# An antibody Fv against a Carnobacterium minor capsid protein

The site on this minor capsid protein from Carnobacterium poses a problem of mixed chemistry. Across a helix, several strands and a loop, methionine, leucine, isoleucine and tyrosine side chains lie among amides and charged groups. A binder has to cover the greasy surface while leaving each polar group either a partner or access to water.

Target sequence: MDFYESLSKFLTDNLVLTSINDRILFEPSFNNDKDISILDAPSSNDSRYYNTDTTYHLVVQILVKNTNQHTAYQESMQIYQLLDMLPIMKDGKLLTIKSENSSFIFNSSEGYTLPRKIEKTEHDAYIYSMLIKASILIKK

Starting Fv: VH: EVQLVQSGAEVKKPGASVKVSCKASGYTFTDYIMHWVRQAPGQGLEWIGGIVIYYDYKIYRRKFQGRVTMTADTSTSTVYMELSSLRSEDTAVYYCAREDEYYLDYWGQGTLVTVSS VL: DVQVTQSPSSLSASVGDRVTITCRSSQSLLVLGLKDALSWYLHKPGKAPQLLIYEASKRASGVPDRFSGSGSGTDFTLTISSLQPEDFATYYCMQDWFNPSTFGQGTKVEIK

Computed backbone of the complex, before any changes:
Amino acid sequence: MDFYESLSKFLTDNLVLTSINDRILFEPSFNNDKDISILDAPSSNDSRYYNTDTTYHLVVQILVKNTNQHTAYQESMQIYQLLDMLPIMKDGKLLTIKSENSSFIFNSSEGYTLPRKIEKTEHDAYIYSMLIKASILIKK
Amino acid sequence: EVQLVQSGAEVKKPGASVKVSCKASGYTFTDYIMHWVRQAPGQGLEWIGGIVIYYDYKIYRRKFQGRVTMTADTSTSTVYMELSSLRSEDTAVYYCAREDEYYLDYWGQGTLVTVSS
Amino acid sequence: DVQVTQSPSSLSASVGDRVTITCRSSQSLLVLGLKDALSWYLHKPGKAPQLLIYEASKRASGVPDRFSGSGSGTDFTLTISSLQPEDFATYYCMQDWFNPSTFGQGTKVEIK
């Protein structure tokens, strides 16, 4: 199931994100001046159906690190606003997150915690953290 | 000195709208999030929503989505909350409150909104 | 939604008593291992709510030393070490990390 890769592609396709070093990470940033990371966070819900499909409720953490505080906050808010209230119809097209290998169907996403600065010292870097709730349907 | 001063009490009929104002002073208005909280008679505090003023970004409790609109006027340092399609259960005291990180440090004096036939 | 649940819903106490109010969250409020996004408020009829405690344990400016907060993660306590006549009120805990922000149902403290 390629949800994190699909989310990463969705973000880079729809936003100009200068806080990316080489690529969006799926692990914490360590020594870089800038990075964007998508991490696991604890889920508070689970839901199941009797059919062969399973609906999953995910909570993902997105971190935006940049030595420029305004950029870190601005890009974190752009990501948050893009992911809040998905999917959305725009110009007759459905803006949604699509699996590259058809392993899931995206149902929805919404903001769970606003981007807020955290006190993780890299001395020179500001890190903004947000939580996003997503609902996906996993197919056999 | 941080102050949040709200508009006066309102009496409305069911189906009408109300717009409550909250004027901020004594701090940099755009640096903070403004929240709206209400208390109906005999009930606890209920969060309605908030506005990230710098980005004009609004978050509403889902129960109010579609009936509430929050706006900010940076030229007057004033936040507005408009609640439409009023029902009797919307009778409450409405408060604005400023967020500093993860807590509400300053509150407006409250605005009583009464919805009656 | 993340729920915060207070206990008790009401209590009666005499001036000078030690009062303890608990708040339990359905999710950990410990923000990234650093600080708890839990606050306590005092609310009297006809007045705006007043911040007492922020970050679970820090007293707000001007709040008397008899008020203290403790706990972390999911379990929190507000303590009034020696209840005064002006302390009769309803007390609320609040979480402001998860959307939507949520208040506890309130604890009414009545003076005998």
């Amino acid at each position: 199931m390629d949800f994190y890769e699909s989310l990463s592609k969705f973000l880079t396709d729809n936003l100009v994100l200068t806080s990316i070093n080489d690529r969006i990470l799926f692990e914490p940033s360590f020594n870089n001046d800038k990075d964007i990371s998508i991490l696991d966070a604890p889920s508070s819900n689970d839901s199941r159906y009797y059919n062969t499909d399973t609906t999953y409720h995910l909570v993902v953490q997105i971190l935006v690190k940049n030595t420029n505080q305004h950029t870190a906050y601005q890009e974190s808010m752009q990501i948050y606003q893009l992911l809040d209230m998905l999917p959305i119809m725009k110009d007759g097209k459905l803006l949604t997150i699509k699996s590259e290998n058809s392993s899931f169907i995206f149902n929805s996403s919404e903001g769970y915690t606003l981007p807020r600065k955290i006190e993780k010292t890299e001395h020179d870097a500001y890190i903004y953290s947000m939580l996003i709730k997503a609902s996906i349907l996993i197919k056999k | 000195e941080v102050q949040l001063v709200q508009s006066g009490a309102e009496v409305k009929k069911p189906g009408a709208s109300v717009k409550v104002s909250c004027k901020a002073s004594g701090y940099t208005f755009t640096d903070y999030i403004m929240h709206w909280v209400r208390q109906a008679p005999g009930q606890g505090l209920e969060w309605i929503g908030g506005i990230v003023i710098y980005y004009d970004y609004k978050i509403y409790r889902r129960k109010f989505q579609g009936r509430v609109t929050m706006t900010a006027d940076t030229s007057t340092s004033t936040v507005y909350m408009e609640l439409s399609s009023l029902r009797s259960e919307d009778t409450a005291v409405y408060y604005c409150a400023r967020e500093d990180e993860y807590y509400l440090d300053y509150w407006g004096q409250g605005t009583l909104v009464t919805v009656s036939s | 939604d993340v729920q915060v649940t207070q206990s008790p819903s009401s209590l009666s106490a005499s001036v000078g008593d030690r009062v303890t109010i608990t708040c339990r969250s359905s999710q950990s409020l410990l923000v990234l291992g650093l600080k708890d996004a839990l606050s306590w408020y005092l609310h009297k009829p006809g007045k705006a709510p007043q911040l007492l405690i922020y970050e679970a344990s820090k007293r707000a400016s001007g709040v008397p030393d008899r008020f203290s907060g403790s706990g972390s993660g999911t379990d929190f306590t507000l303590t009034i070490s020696s209840l005064q006549p002006e302390d009769f009120a309803t007390y609320y805990c609040m979480q402001d990390w998860f959307n939507p922000s949520t208040f506890g149902q309130g604890t009414k403290v009545e003076i005998k």

All structures and outcomes described here come from computation, and none has been measured in an experiment. Binder residues carry the prefix H: for the heavy chain or L: for the light chain, and target residues carry none. Numbering is sequential along each chain and follows no antibody scheme. Each variant is made from the running best and compared with it.

## CDR-H2, the helix and Leu114

The first variant carries H:Tyr55Phe. In the starting design, this CDR-H2 tyrosine lies against Tyr73, Gln74 and Met77 on the target helix. The swap is predicted to stabilize the complex, and the variant becomes the running best. Phenylalanine keeps the same neighbours, and in CDR-H3 the backbone of H:Glu101 gains a hydrogen bond to Arg116. The tyrosine hydroxyl has no evident partner, so removing it may make the ring easier to bury.

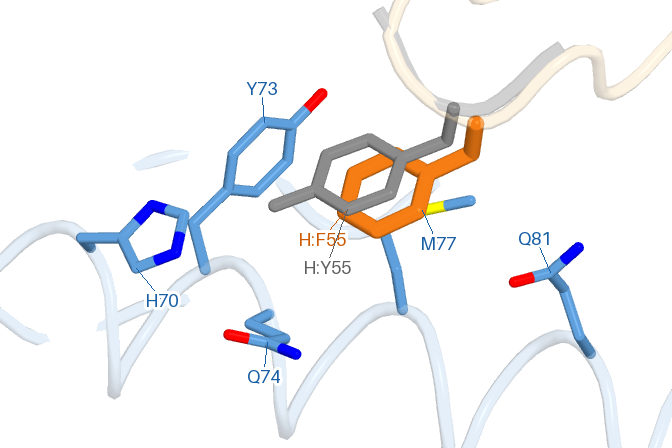
H:Tyr55Phe beside Tyr73, Gln74 and Met77, with the old side chain in gray, the new one in orange and target residues in blue. Throughout, dashed lines are the polar contacts of just the one model drawn; a bond that most other predictions lack is treated as absent in the text.

H:Phe55Asn puts a small amide in place of the ring that covers Tyr73, Gln74 and Met77. This variant is a poorer predicted binder, so phenylalanine stays. Asparagine leaves those residues and hydrogen-bonds to Gln81. Its neighbours adjust: H:Val52 reaches Met77, H:Tyr57 loses it, and H:Tyr54 trades its contact with His70 for a hydrogen bond to Gln78. The new polar bonds apparently do not repay the loss of nonpolar cover on the helix.

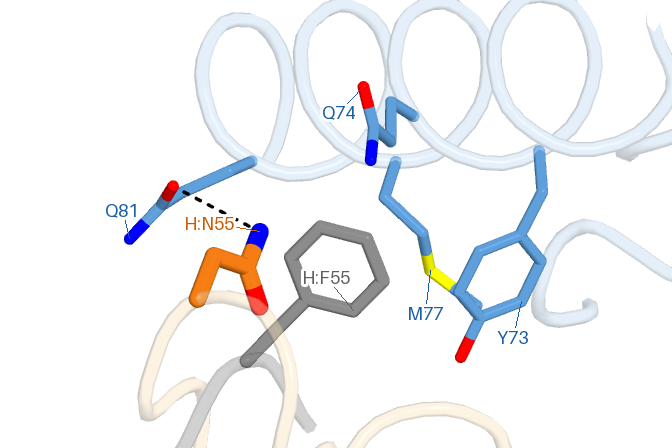
H:Phe55Asn with Tyr73, Gln74, Met77 and Gln81 of the target.

Further along CDR-H2, H:Ile59Pro replaces a side chain that rests on Leu114 in the target loop. The swap is predicted to diminish binding and is dropped. Proline makes no lasting contact with the target, and the backbone hydrogen bond from H:Glu101 to Arg116 disappears. Uncovering part of Leu114 is a likely cost, and proline may also strain the local backbone.

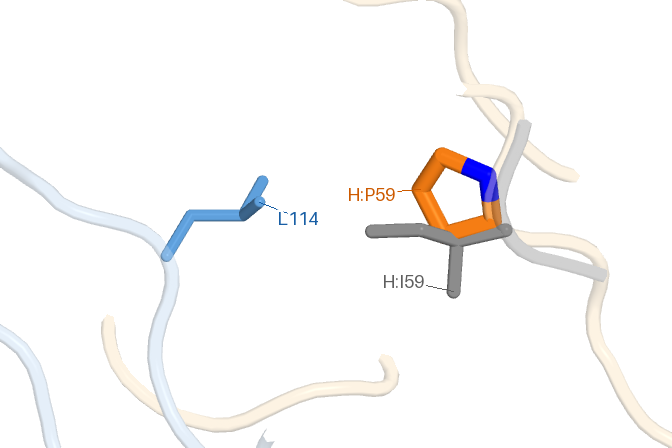
H:Ile59Pro next to the target's Leu114.

H:Tyr57Pro alters a residue that spans Met77, Tyr80, Gln81, Asp84 and Leu114 and hydrogen-bonds to Asp84. The change is predicted to be harmful, and the running best keeps its tyrosine. Proline touches only Met77 and Gln81. It probably lacks the reach to join helix and loop, and it has no hydroxyl to offer the aspartate.

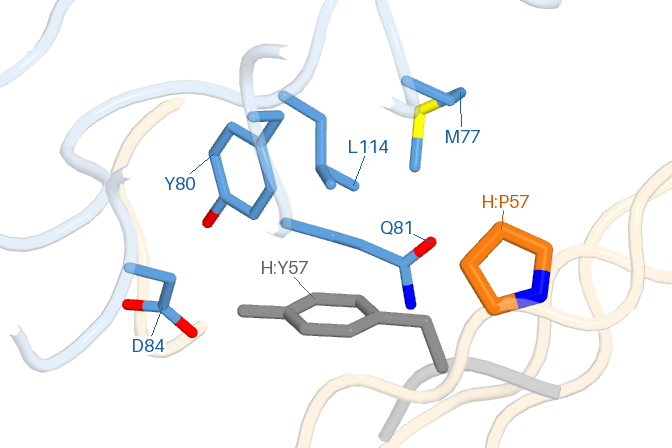
H:Tyr57Pro among Met77, Tyr80, Gln81, Asp84 and Leu114.

## The strands and the neighbouring helix

The next variant pairs H:Tyr102Gln in CDR-H3 with L:Phe98Tyr in CDR-L3. The heavy-chain tyrosine leans on Arg116, while the light-chain phenylalanine sits over Tyr112 and Thr113. Together the swaps leave predicted binding about the same, and neither is carried forward. Both new side chains keep the old partners, although the H:Glu101 backbone bond to Arg116 is lost. Contact with Arg116 seems not to require a ring at H:102, but paired swaps could mask each other's effects.

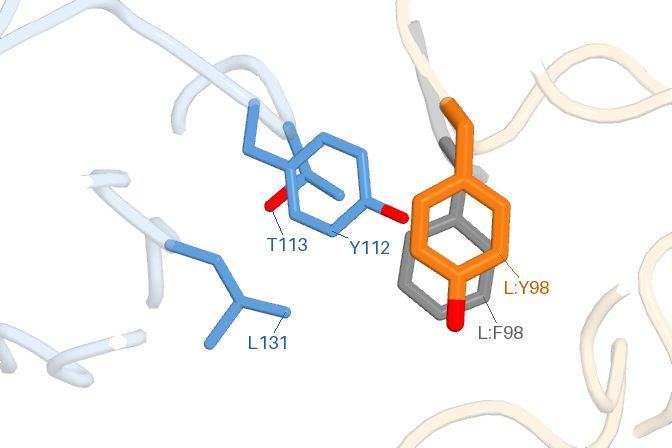
L:Phe98Tyr with Tyr112, Thr113 and Leu131 of the target.

Back at the helix, H:Phe55Val exchanges the ring on Tyr73, Gln74 and Met77 for a short, branched side chain. It is predicted to be harmless but brings no gain, and phenylalanine remains. Valine settles against Met77 and Gln81, H:Val52 also meets Met77, and L:Asn99 loses its close packing with Tyr112. Since valine matches phenylalanine while tyrosine and asparagine fall short, nonpolar character appears to matter more here than size.

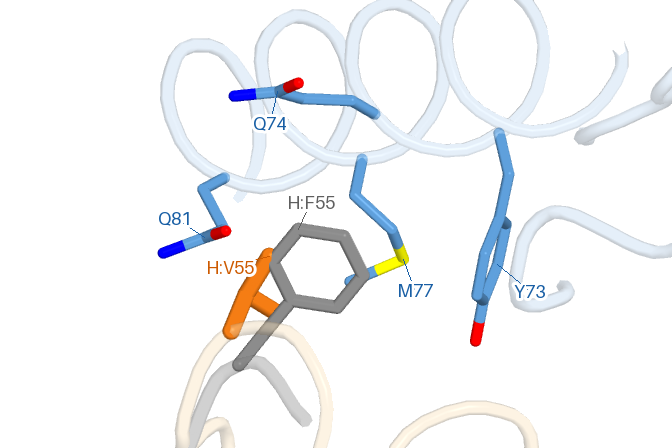
H:Phe55Val beside the helix residues Tyr73, Gln74, Met77 and Gln81.

In CDR-H1, H:Ile33Trp enlarges a residue that only grazes Leu114. The predicted stability of the complex is essentially unchanged, and the swap is not kept. Tryptophan lies against Leu114 and Arg116, but H:Val52 loses Leu114 and H:Glu101 loses its backbone bond to Arg116. The contacts gained plausibly just offset those given up.

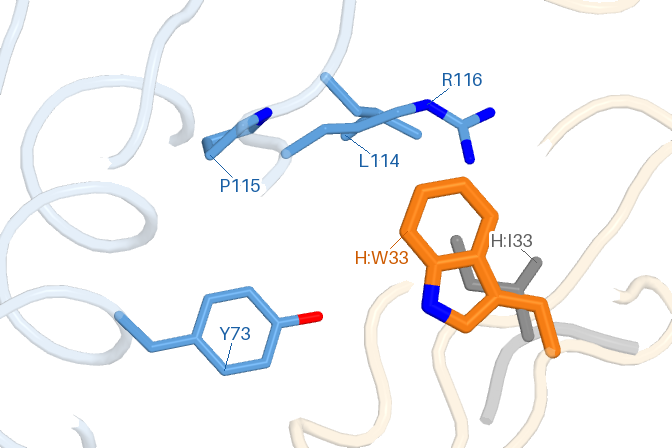
H:Ile33Trp near Tyr73, Leu114, Pro115 and Arg116.

H:Val52Tyr and L:Lys35Leu arrive together. The CDR-H2 valine touches Leu114, and the CDR-L1 lysine is at the very edge of Ile118. This variant is predicted to destabilize the complex severely and is set aside. It cannot be placed reliably on the target, so there are no new contacts to explain the result. Tyrosine may be too bulky for the space beside Leu114, or the lysine may matter to its own loop, but the two effects cannot be separated.

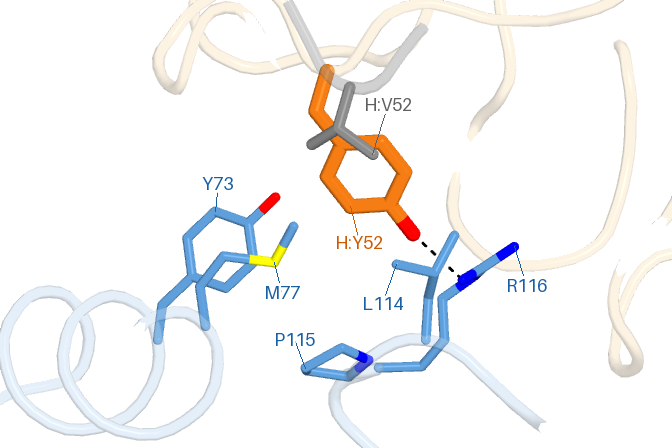
H:Val52Tyr with Tyr73, Met77, Leu114, Pro115 and Arg116.

## The flanks at His70, Glu119 and Tyr112

Another double variant combines H:Tyr54Arg with L:Leu34Arg. The CDR-H2 tyrosine rests against His70, and the CDR-L1 leucine brushes Ile118 and Glu119. The pair is predicted to boost binding, and both arginines enter the running best. H:Arg54 hydrogen-bonds to His70 and lies along Tyr73. L:Arg34 finds no consistent partner, and L:Asp96 loses its salt bridge to Arg116. The visible gains are at the helix, yet a positive charge near Glu119 might also help from a distance, so neither swap can take the credit alone.

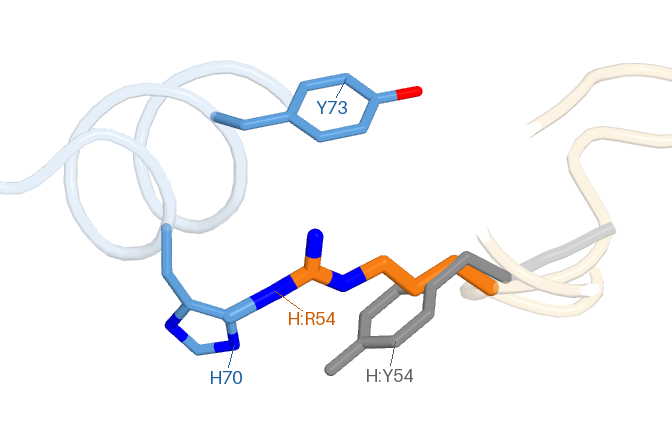
H:Tyr54Arg beside the target's His70 and Tyr73.

L:Phe98Tyr now appears by itself, adding a hydroxyl to the ring over Tyr112 and Thr113. The variant is neither a better nor a poorer predicted binder, and phenylalanine is retained. Tyrosine covers the same residues, while L:Gln27 picks up a hydrogen bond to Ser44. The ring common to both side chains probably does the work at this position.

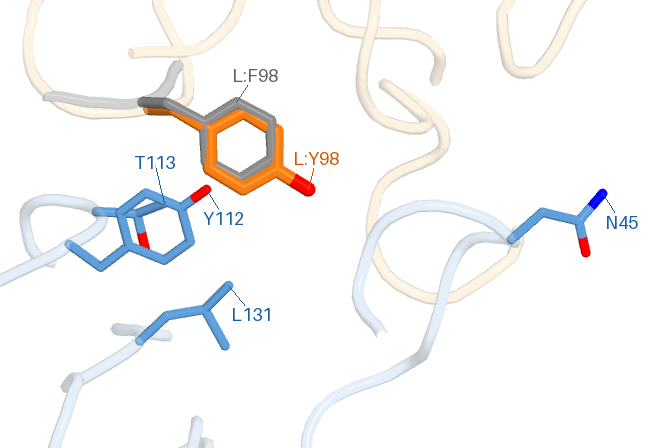
L:Phe98Tyr near Asn45, Tyr112, Thr113 and Leu131.

## CDR-H3 and the strand bearing Arg116

H:Tyr102Phe removes the hydroxyl from the ring that leans on Arg116. The swap is predicted to be helpful and joins the running best. Phenylalanine touches Ile118 as well as Arg116. Elsewhere, L:Arg34 comes against Ile118 and the salt bridge between L:Asp96 and Arg116 returns, though H:Arg54 slips off Tyr73. A fully nonpolar side chain likely suits the surface formed by the isoleucine and the aliphatic stem of Arg116.

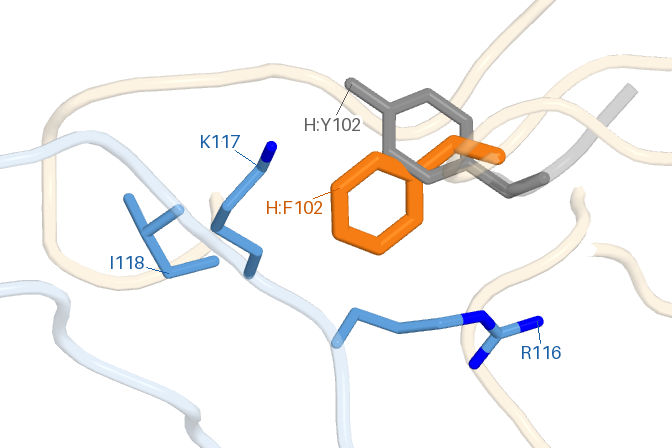
H:Tyr102Phe with Arg116, Lys117 and Ile118.

At the same position, H:Phe102Met replaces the ring on Arg116 and Ile118 with a flexible thioether chain. The result is a better predicted binder and the new running best. Methionine keeps both partners, L:Lys35 gains a hydrogen bond to the backbone of Lys117, and L:Gln27 gains one to Tyr112. A pliable hydrophobic chain may let the surrounding loops settle more closely. Flexibility alone seems insufficient, since the polar glutamine in the earlier pair does not engage Ile118.

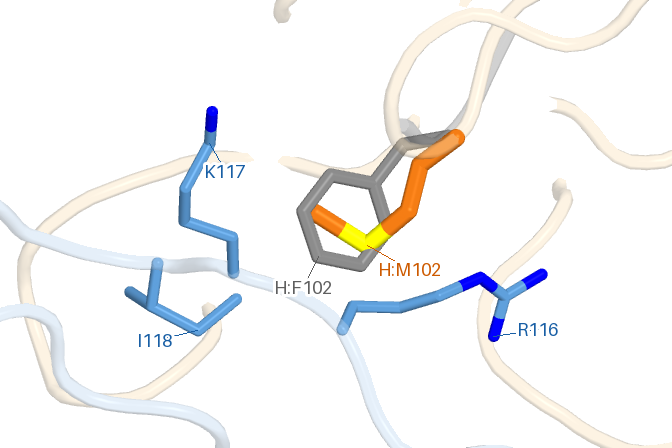
H:Phe102Met against the strand residues Arg116, Lys117 and Ile118.

## Polar contacts around the rim

L:Arg34Thr shortens a side chain that, in the running best, lies against Ile118 and Glu119 and forms a salt bridge with the latter. The swap is predicted to be neutral, and arginine stays. Threonine only skims these residues, and L:Lys35 loses its bond to the Lys117 backbone. The lost contacts would suggest a penalty, but an exposed salt bridge may be worth little when water can satisfy both charges.

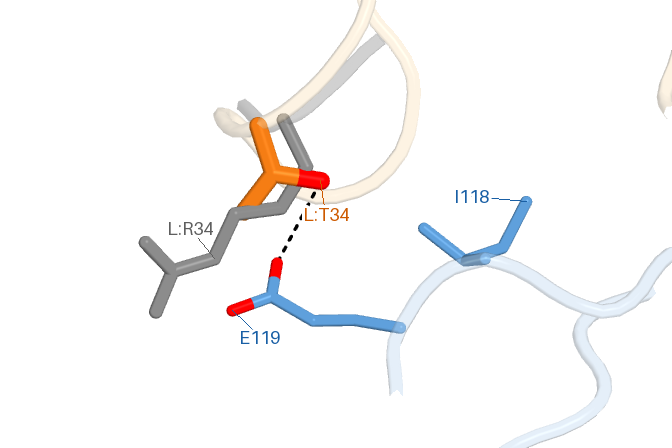
L:Arg34Thr next to Ile118 and Glu119.

H:Arg54Tyr restores the starting residue where arginine currently touches Tyr73. Predicted binding holds about level, so the running best keeps arginine. Tyrosine hydrogen-bonds to Gln74, and H:Phe55 extends to Gln81, which may compensate for the contact given up. Each of the two introduced arginines can thus be replaced singly in this background, and the source of their joint benefit remains unresolved.

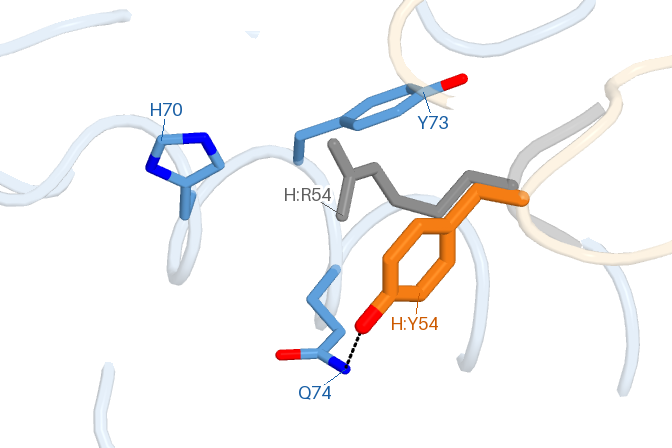
H:Arg54Tyr with His70, Tyr73 and Gln74.

In CDR-L1, L:Gln27Val replaces an amide that hydrogen-bonds to Tyr112. The swap is predicted neither to stabilize nor to destabilize the complex, and it is not adopted. Valine has no persistent contact with the target, which suggests that this peripheral hydrogen bond contributes little.

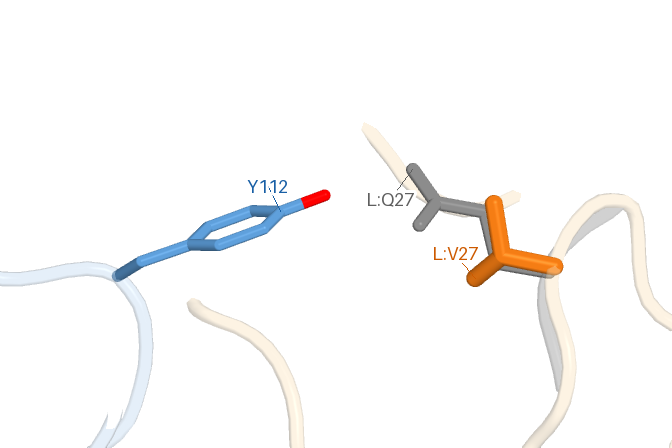
L:Gln27Val near the target's Tyr112.

## The whole interface

The best design overall is the variant that introduces methionine at H:102. Relative to the start it carries H:Tyr54Arg, H:Tyr55Phe, H:Tyr102Met and L:Leu34Arg. It is a far better predicted binder than the starting Fv, and its interface is modelled with confidence.

Final Fv: VH: EVQLVQSGAEVKKPGASVKVSCKASGYTFTDYIMHWVRQAPGQGLEWIGGIVIRFDYKIYRRKFQGRVTMTADTSTSTVYMELSSLRSEDTAVYYCAREDEMYLDYWGQGTLVTVSS VL: DVQVTQSPSSLSASVGDRVTITCRSSQSLLVLGRKDALSWYLHKPGKAPQLLIYEASKRASGVPDRFSGSGSGTDFTLTISSLQPEDFATYYCMQDWFNPSTFGQGTKVEIK

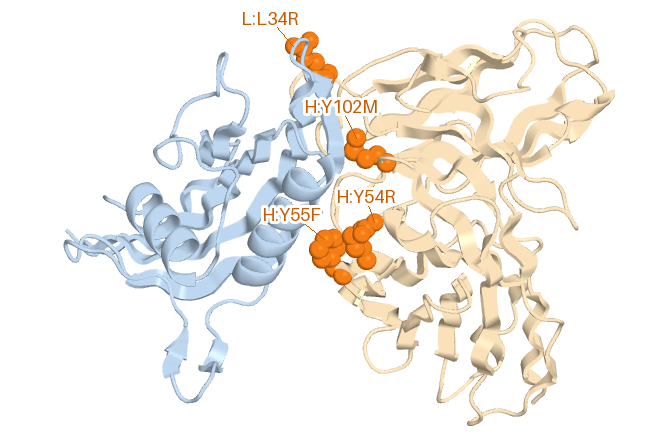
The whole final complex, with the target in pale blue, the binder in pale orange and the side chains that differ from the start as orange spheres.

The predictions favor nonpolar side chains at two patches. On the helix around Met77, H:55 does best with phenylalanine or valine. Over Arg116 and Ile118, H:102 does best with methionine, followed by phenylalanine. Between helix and loop, the favored arrangement has H:Tyr57 reaching across to bond with Tyr80 and Asp84, while the aliphatic H:Val52 and H:Ile59 cover Leu114.

The final model also pairs Arg116 with the acidic H:Glu99 and L:Asp96, covers the strands with the hydrophobic L:Leu32 and L:Trp97, and links L:Asn99 to Tyr80 and the backbone of Tyr112. No variant changes these binder residues, so their importance is inferred from contacts alone. Beside them, L:98 accepts either phenylalanine or tyrosine. The rim positions H:54, L:27 and L:34 each tolerate the single replacement tried, even when a hydrogen bond or salt bridge is lost.

The predictions disfavor proline at H:57 or H:59, a small polar residue at H:55 and, most strongly, tyrosine at H:52 combined with leucine at L:35. They favor keeping a tyrosine hydroxyl where it has a partner, as at H:57, and omitting it where it meets a nonpolar patch without one, as at H:55 and H:102.